Interviewer: The target is D-alanine--poly(phosphoribitol) ligase subunit 2 from Pseudonocardia, or possibly one domain of it: MNHVGAPSESVEARVRGIVEDLLTVSVVSVDVDLVDTGLLDSLALVTIIGGMEDEFGCELPLEEFDPSDFRTITGIAAFVQRVGVAEALPSAAADA

The starting design is an antibody Fv, numbered sequentially along each chain: VH: DVQLQESGPGLVKPSQSLSLTCTVTGYSITSGYNWNWIRQFPGNELEWMGYISYRGKAYYNPSLKSRISITRDTSKNQFFLQLNPVTTEDTATYYCARIVVVDSDSYYWGQGTLVTVSA VL: DIKMTQSPSLMSASPGEKVTMTCSASSSRNAVYWYQQKPRSSPKPWIYLVSNLASGVPARFSGSGSGTSYSLTISSMEAEDAATYYCQQPSIGTVTFGAGTKLEIK

Predicted starting complex, target first:
Amino acid sequence: MNHVGAPSESVEARVRGIVEDLLTVSVVSVDVDLVDTGLLDSLALVTIIGGMEDEFGCELPLEEFDPSDFRTITGIAAFVQRVGVAEALPSAAADA
Amino acid sequence: DVQLQESGPGLVKPSQSLSLTCTVTGYSITSGYNWNWIRQFPGNELEWMGYISYRGKAYYNPSLKSRISITRDTSKNQFFLQLNPVTTEDTATYYCARIVVVDSDSYYWGQGTLVTVSA
Amino acid sequence: DIKMTQSPSLMSASPGEKVTMTCSASSSRNAVYWYQQKPRSSPKPWIYLVSNLASGVPARFSGSGSGTSYSLTISSMEAEDAATYYCQQPSIGTVTFGAGTKLEIK
Repeated sequence: MNHVGAPSESVEARVRGIVEDLLTVSVVSVDVDLVDTGLLDSLALVTIIGGMEDEFGCELPLEEFDPSDFRTITGIAAFVQRVGVAEALPSAAADA
Repeated sequence: DVQLQESGPGLVKPSQSLSLTCTVTGYSITSGYNWNWIRQFPGNELEWMGYISYRGKAYYNPSLKSRISITRDTSKNQFFLQLNPVTTEDTATYYCARIVVVDSDSYYWGQGTLVTVSA
Repeated sequence: DIKMTQSPSLMSASPGEKVTMTCSASSSRNAVYWYQQKPRSSPKPWIYLVSNLASGVPARFSGSGSGTSYSLTISSMEAEDAATYYCQQPSIGTVTFGAGTKLEIK
């Protein structure tokens, strides 16, 4: 993993950087469907999970993992925020 | 319209450094996308050399990793290739390009610049 | 490492003939791009994401494929279609080009 997010970047911007770096692609928007384009196969998913854990310094909770969360950069960022790994997010609030 | 243009010396001696500039107009290199260097050998084979992302992080073809550096000057909207040291096998046409854009045909190549490495 | 194998390396077609060239990848990521290159010109974007024609590409061109096997097809060859066609695929940490298919007019 080659991306290190700047301290003031949003979770979404950090996730975008990691995903684009790991998949060696550029997207025109964070809503591009990575599953429909065929870019998100099982290896890509494992690689992205590892990248998120490295970037945010934590383990992602597997029981809360839903593959549909990783369909877009927006979805990945929302998942990260919902599980509280990126910042001191309230554990009682749902991000949806 | 987005345009990319390569510039730099066309002749370099073996064991020295190759330095090229890509000047981008019509889009800020800090606004998005990956900004690539690609070369084409005399036999027409294309080789991806690496890119610098809009965030300023560089990524390299493993076959070149000990010799390559890609950097940028955001105030001039330029990014750079350095390859050091070079041999005659580095003789090629060098392109800068914006490629691999998901959900869009918004990818562009420069004109290319021939670099000959000879004594 | 992804290896992209293009076949054939050289082919000829008469005007009006259907042309098909192939690109095989060692990994199945459905993100294949095609470029057309004519002499003394940079490669031009031709097909993106397997089957989408780039702006200005004539409708006689099509792209198809999935998994590890992809094709570029010209339904009816025209003289201006003589060129070299490259396929390209992103992978984890790298980008790979095929060796090209040179298409000549007969």

How does it sit?

Designer: It lies along the target loop from Thr24 to Val28. VH Val100 and Val102, in CDR-H3, pair backbones with target Ser26, while VH Asn34 hydrogen-bonds to Val25 and Ser26. CDR-L3 bonds to target Thr24, CDR-L1 rests against Gly38 and Leu39, and CDR-H2 faces the helix carrying Gly17 and Asp21. All structures and binding effects here are computed, not measured, and may be mistaken.

Interviewer: The first trial combines VH Val102Pro with VL Asn30Asp and Ser91Arg. How does it fare?

Designer: The calculation strongly disfavors it, and no reliable pose emerges. In the starting design, VH Val102 nestles among target Val25, Val27, Thr37 and Leu39, VL Asn30 touches Gly38, and VL Ser91 bonds to Thr24. Proline lacks a backbone NH and could spoil the pairing with Ser26, though any of the edits may contribute.

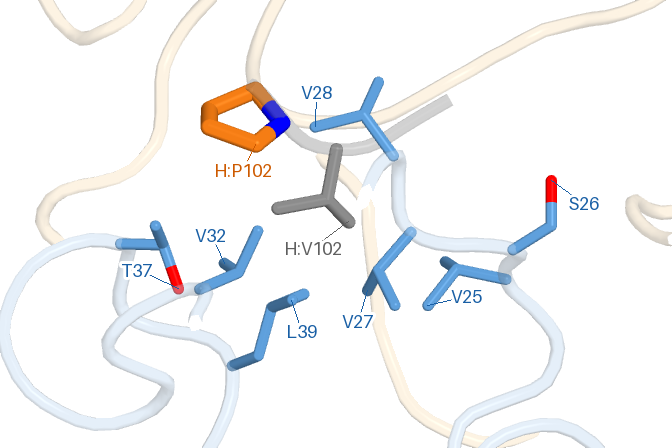
VH Val102Pro near target Val25, Ser26, Val27 and Leu39, with the old side chain gray, the new one orange and the target blue. Each close-up shows one of several predicted models, with close polar atoms joined by dashes; the discussion ignores those that don't recur across predictions.

Interviewer: What about VH Lys57Arg with VL Ala31Val and Gly93Arg?

Designer: This design is more likely to bind, by the model, and becomes the current lead. VL Gly93 in CDR-L3 only grazes the target, whereas arginine packs against Leu22 and pairs backbones with it. VL Val31 in CDR-L1 adds Gly38 to alanine's contact with Leu39, and nearby VL Arg29 gains a hydrogen bond to the Leu39 backbone. VH position 57 goes from no lasting contact to brushing Asp21. The fuller VL contacts plausibly help, but no single edit can take the credit.

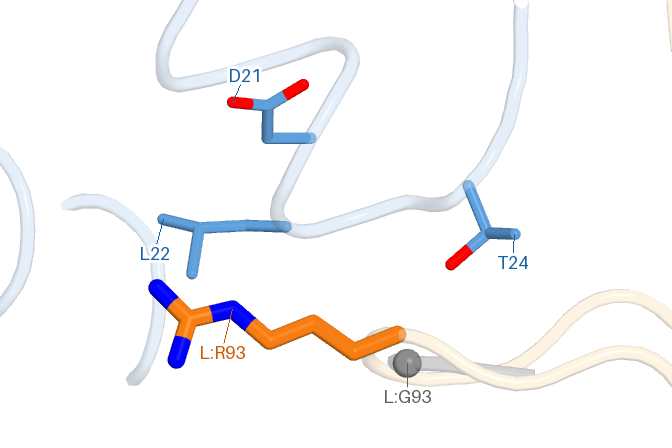
VL Gly93Arg beside target Asp21, Leu22 and Thr24.

Interviewer: And VL Arg29Met, Val31Ala and Ser91Tyr together?

Designer: They are heavily disfavored by the calculation, with no dependable placement. In the current lead, VL Arg29 also forms a salt bridge with target Asp41, which methionine cannot do. Alanine offers less surface to Gly38 and Leu39, and tyrosine adds bulk where serine bonds to Thr24. Each is a possible cause.

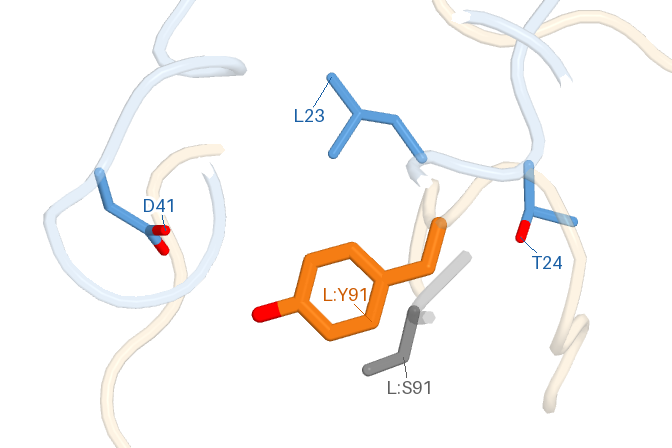
VL Ser91Tyr, laid onto the earlier design's pose, with target Leu23, Thr24 and Asp41.

Interviewer: What happens with VH Arg55Asn and Val102Trp?

Designer: By the model, binding becomes far less likely, and the pose is uncertain. VH Arg55 in CDR-H2 lies against target Gly17, which the shorter asparagine may not reach. Tryptophan may be too large for the spot where valine meets Ser26 and Val27.

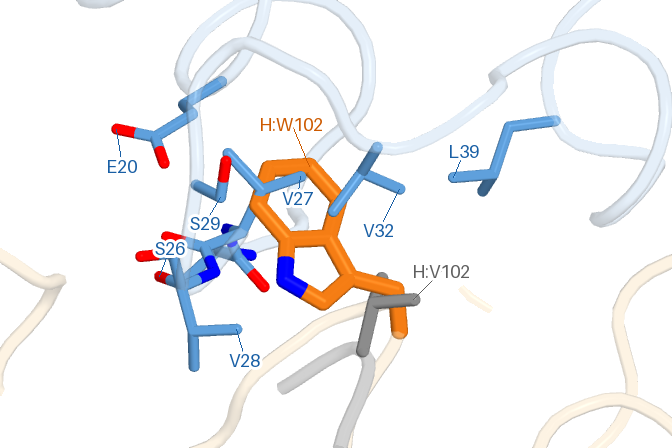
VH Val102Trp, overlaid on the earlier design's pose, among target Ser26, Val27, Val28 and Leu39.

Interviewer: How about VH Arg55Leu with VL Pro90Thr?

Designer: The calculation disfavors the pair by a wide margin and gives no trustworthy pose. Leucine removes a positive charge facing an acidic helix. VL Pro90 packs against target Val25, and its ring may also hold CDR-L3 in shape, so either loss could matter.

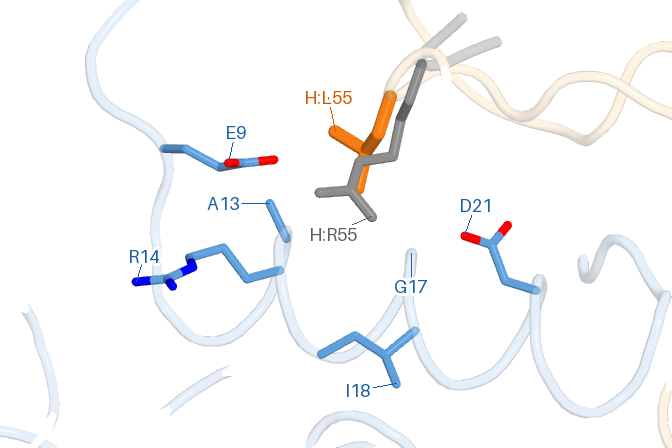
VH Arg55Leu facing target Glu9, Ala13, Gly17 and Asp21.

Interviewer: What does VH Tyr107Asp do alone?

Designer: It makes the design less likely to bind, by the model. Neither residue at this CDR-H3 position keeps a contact with the target, so contacts don't explain the result. The aromatic ring may support the antibody's own structure.

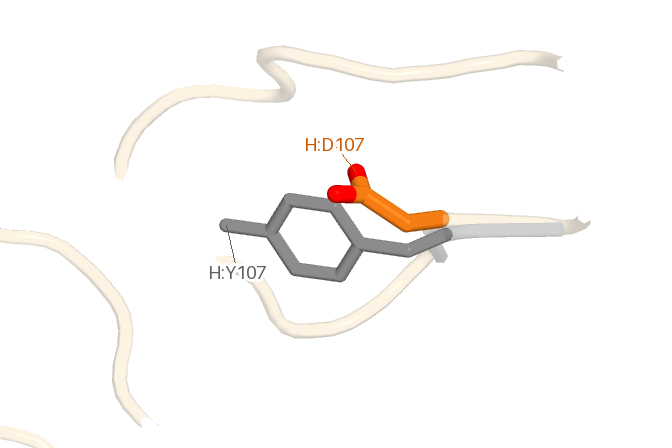
VH Tyr107Asp, with no target residue close enough to draw.

Interviewer: And VL Val31Met by itself?

Designer: That edit is sharply disfavored by the calculation, leaving no convincing pose. Valine sits against target Gly38 and Leu39. Methionine is also hydrophobic, but longer and more flexible, which suggests that this spot needs a compact side chain.

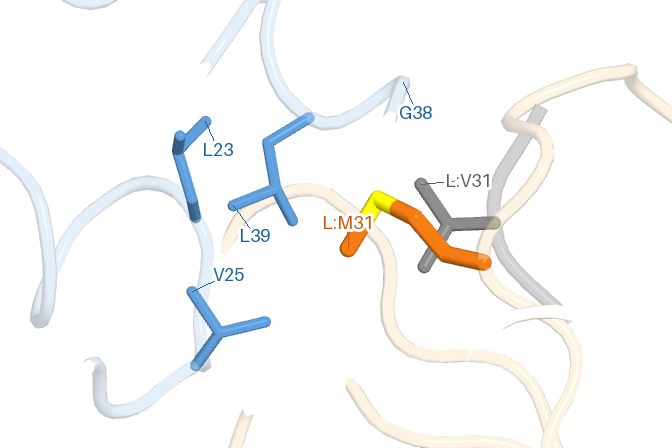
VL Val31Met near target Leu23, Val25, Gly38 and Leu39.

Interviewer: The next trial has VH Arg55His, VH Val100Thr and VL Leu49Ser. What is the verdict?

Designer: The model rates it less likely to bind. Histidine only skims target Ala13 and Gly17, and serine in CDR-L2 gives up leucine's packing on Thr37. VH Asp103 also loses Val28. Threonine keeps valine's contacts and adds a hydrogen bond to the Thr24 backbone, and VL Ile92 gains Ala44, but the lost packing seems to outweigh these gains.

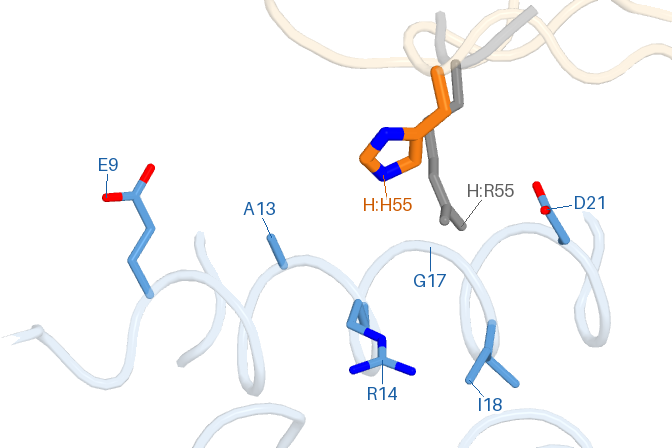
VH Arg55His opposite target Ala13, Gly17 and Asp21.

Interviewer: What comes of VH Tyr54Asp, VH Asp103Ser and VL Ser91Asp?

Designer: The calculation is essentially indifferent, so the current lead stays. VH Tyr54 in CDR-H2 only brushes the helix. Aspartate there forms a salt bridge with target Arg16 but sits near the like-charged Glu20, and those effects may cancel. VH Arg55 trades Gly17 for a salt bridge with target Glu55. VH Ser103 still touches Val28, and VL Asp91 keeps the backbone bond to Thr24.

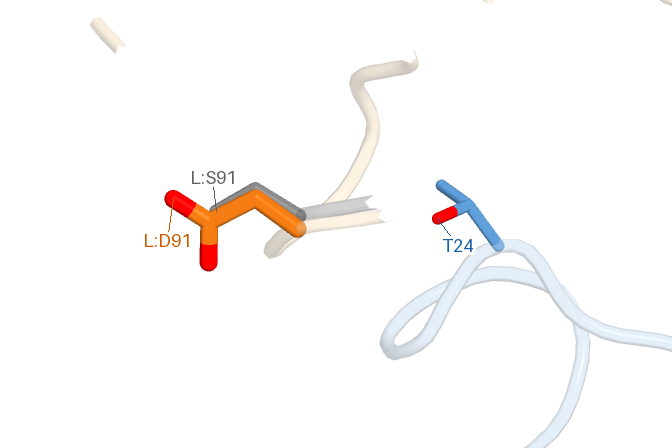
VL Ser91Asp next to target Thr24.

Interviewer: And VH Tyr59Phe with VL Ser91Arg?

Designer: It is about as likely to bind as the current lead, by the model, and is not kept. Phenylalanine in CDR-H2 packs on target Asp21 as tyrosine does. VH Arg57 gains a salt bridge to Asp21 and VL Ile92 reaches Ala44, while VL Val31 loses Leu39. VL position 91 bonds to Thr24 through its own backbone, which may be why it accepts either charge. That also makes Ser91Arg a weaker suspect in the first trial.

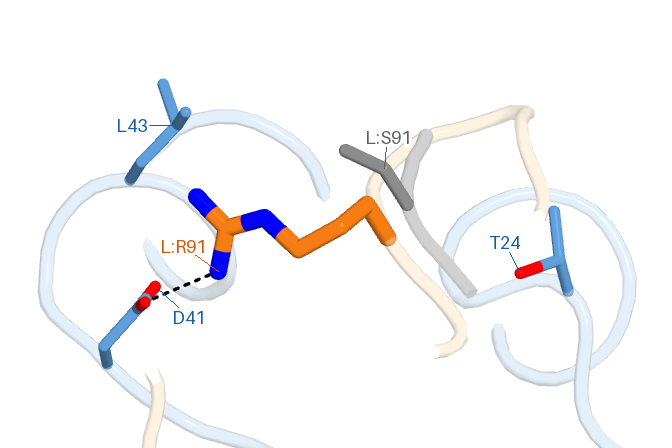
VL Ser91Arg with target Thr24, Asp41 and Leu43.

Interviewer: What about VH Tyr51Phe alone?

Designer: The calculation favors it, and it joins the current lead. Both rings pack against target Thr24 from CDR-H2, so the contacts don't reveal why. Only the hydroxyl is removed, and perhaps it costs more to bury near Glu20 and Asp21 than it returns.

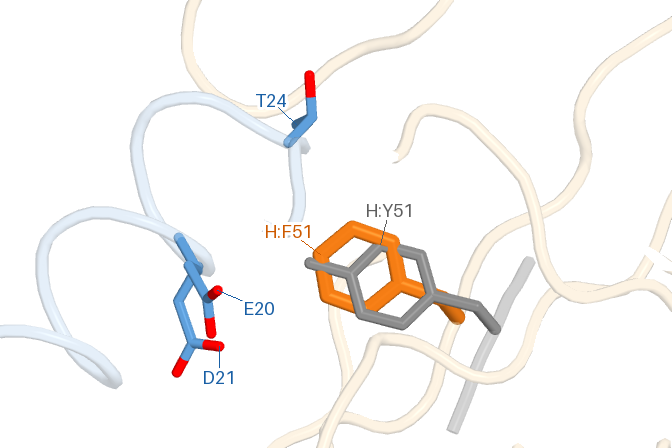
VH Tyr51Phe near target Glu20, Asp21 and Thr24.

Interviewer: How does VH Ile99Leu fare?

Designer: Binding is much less likely, by the model, and no pose is reliable. VH Ile99 has no lasting target contact, so the interface offers no direct explanation. Its branching close to the backbone may keep CDR-H3 extended, positioning Val100 and Val102 to pair with target Ser26.

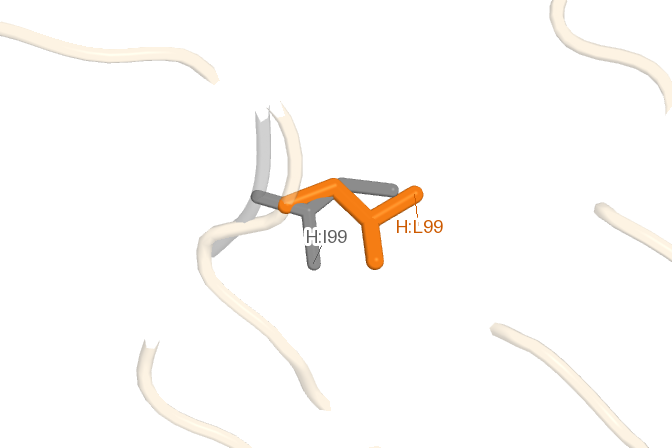
VH Ile99Leu, with no target residue within drawing range.

Interviewer: What of VH Tyr59Ile and Ser106Asp?

Designer: This pair is favored by the calculation, and both edits enter the current lead. Isoleucine only grazes target Asp21, where tyrosine packs against it, and position 106 in CDR-H3 stays clear of the target either way. Contacts don't account for the gain, and neither edit is isolated, but a ring at VH position 59 appears dispensable.

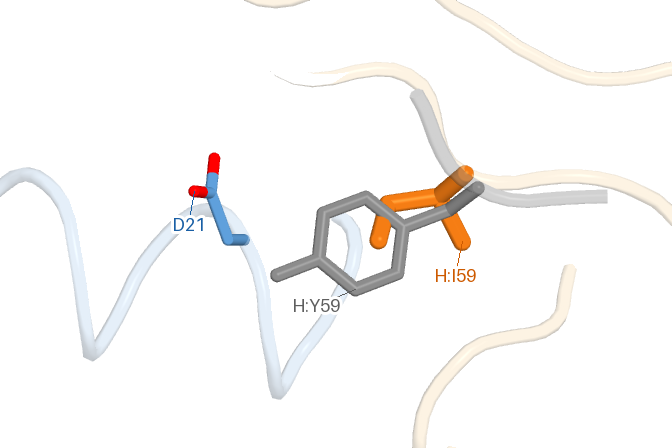
VH Tyr59Ile beside target Asp21.

Interviewer: And VH Ser53Trp, Tyr54Arg and Val102Ile?

Designer: The calculation weighs heavily against them and settles on no credible pose. VH Ser53 and Tyr54 only skim the helix, near target Asp21 and Arg16 respectively. Tryptophan could crowd it, and arginine could repel Arg16. Even isoleucine might overfill valine's place among Val25, Val27 and Leu39, though the causes can't be separated.

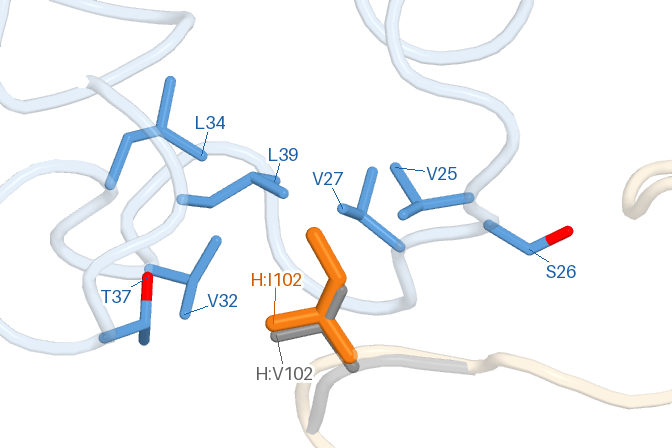
VH Val102Ile among target Val25, Ser26, Val27 and Leu39.

Interviewer: What happens with VH Phe51Tyr and Arg55Tyr?

Designer: The design is less likely to bind, by the model, and is set aside. VH Tyr51 keeps Thr24 and adds hydrogen bonds to target Asp21 and the Glu20 backbone. VH Tyr55 keeps Gly17 and bonds to the Ala13 backbone. Extra hydrogen bonds need not pay for burying polar groups. The result fits the earlier preference for Phe51, though losing arginine's charge may contribute.

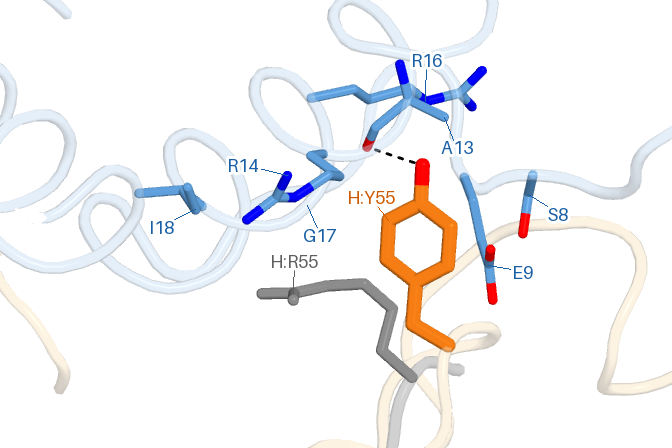
VH Arg55Tyr against target Ala13, Arg16 and Gly17.

Interviewer: Which design is best overall?

Designer: The one carrying VH Tyr51Phe, Lys57Arg, Tyr59Ile and Ser106Asp with VL Ala31Val and Gly93Arg. By the model it is far more likely to bind than the start, with moderate confidence in the interface. Its sequence is: VH: DVQLQESGPGLVKPSQSLSLTCTVTGYSITSGYNWNWIRQFPGNELEWMGFISYRGRAIYNPSLKSRISITRDTSKNQFFLQLNPVTTEDTATYYCARIVVVDSDDYYWGQGTLVTVSA VL: DIKMTQSPSLMSASPGEKVTMTCSASSSRNVVYWYQQKPRSSPKPWIYLVSNLASGVPARFSGSGSGTSYSLTISSMEAEDAATYYCQQPSIRTVTFGAGTKLEIK

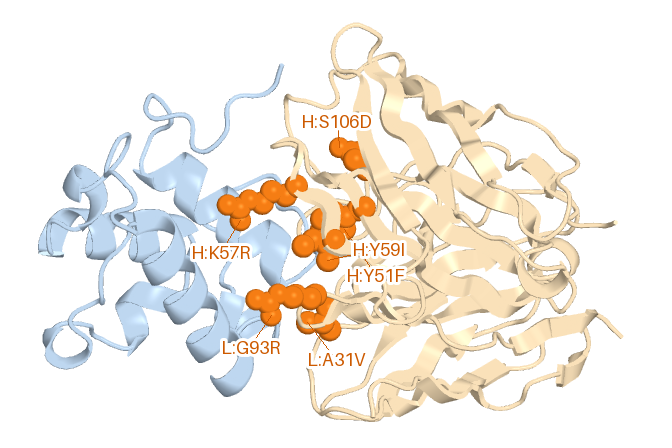
The final complex, with the target pale blue, the binder pale orange and side chains that differ from the start as orange spheres.

Interviewer: So what does this target want from a binder?

Designer: The predictions favor backbone hydrogen bonds along target Leu22 to Ser26, made by VH Asn34, Val100 and Val102 and VL Ser91, Arg93 and Thr94. Around these they favor compact nonpolar side chains: VH Val100, VH Val102 and VL Pro90 on Val25, VL Val31 on Leu39, and VL Leu49 on Thr37. Phenylalanine suits VH position 51, against Thr24.

At the edges, the favored designs keep VL Arg29 by Asp41 and VH Arg55 by Gly17, though neither is changed alone. VL position 91 accepts serine, aspartate or arginine.

The predictions argue against lengthening VL Val31 and, less certainly, against replacing VH Val102. They also favor keeping VH Ile99 and Tyr107, although neither holds a target contact, and they give no reason to add polar contacts for their own sake.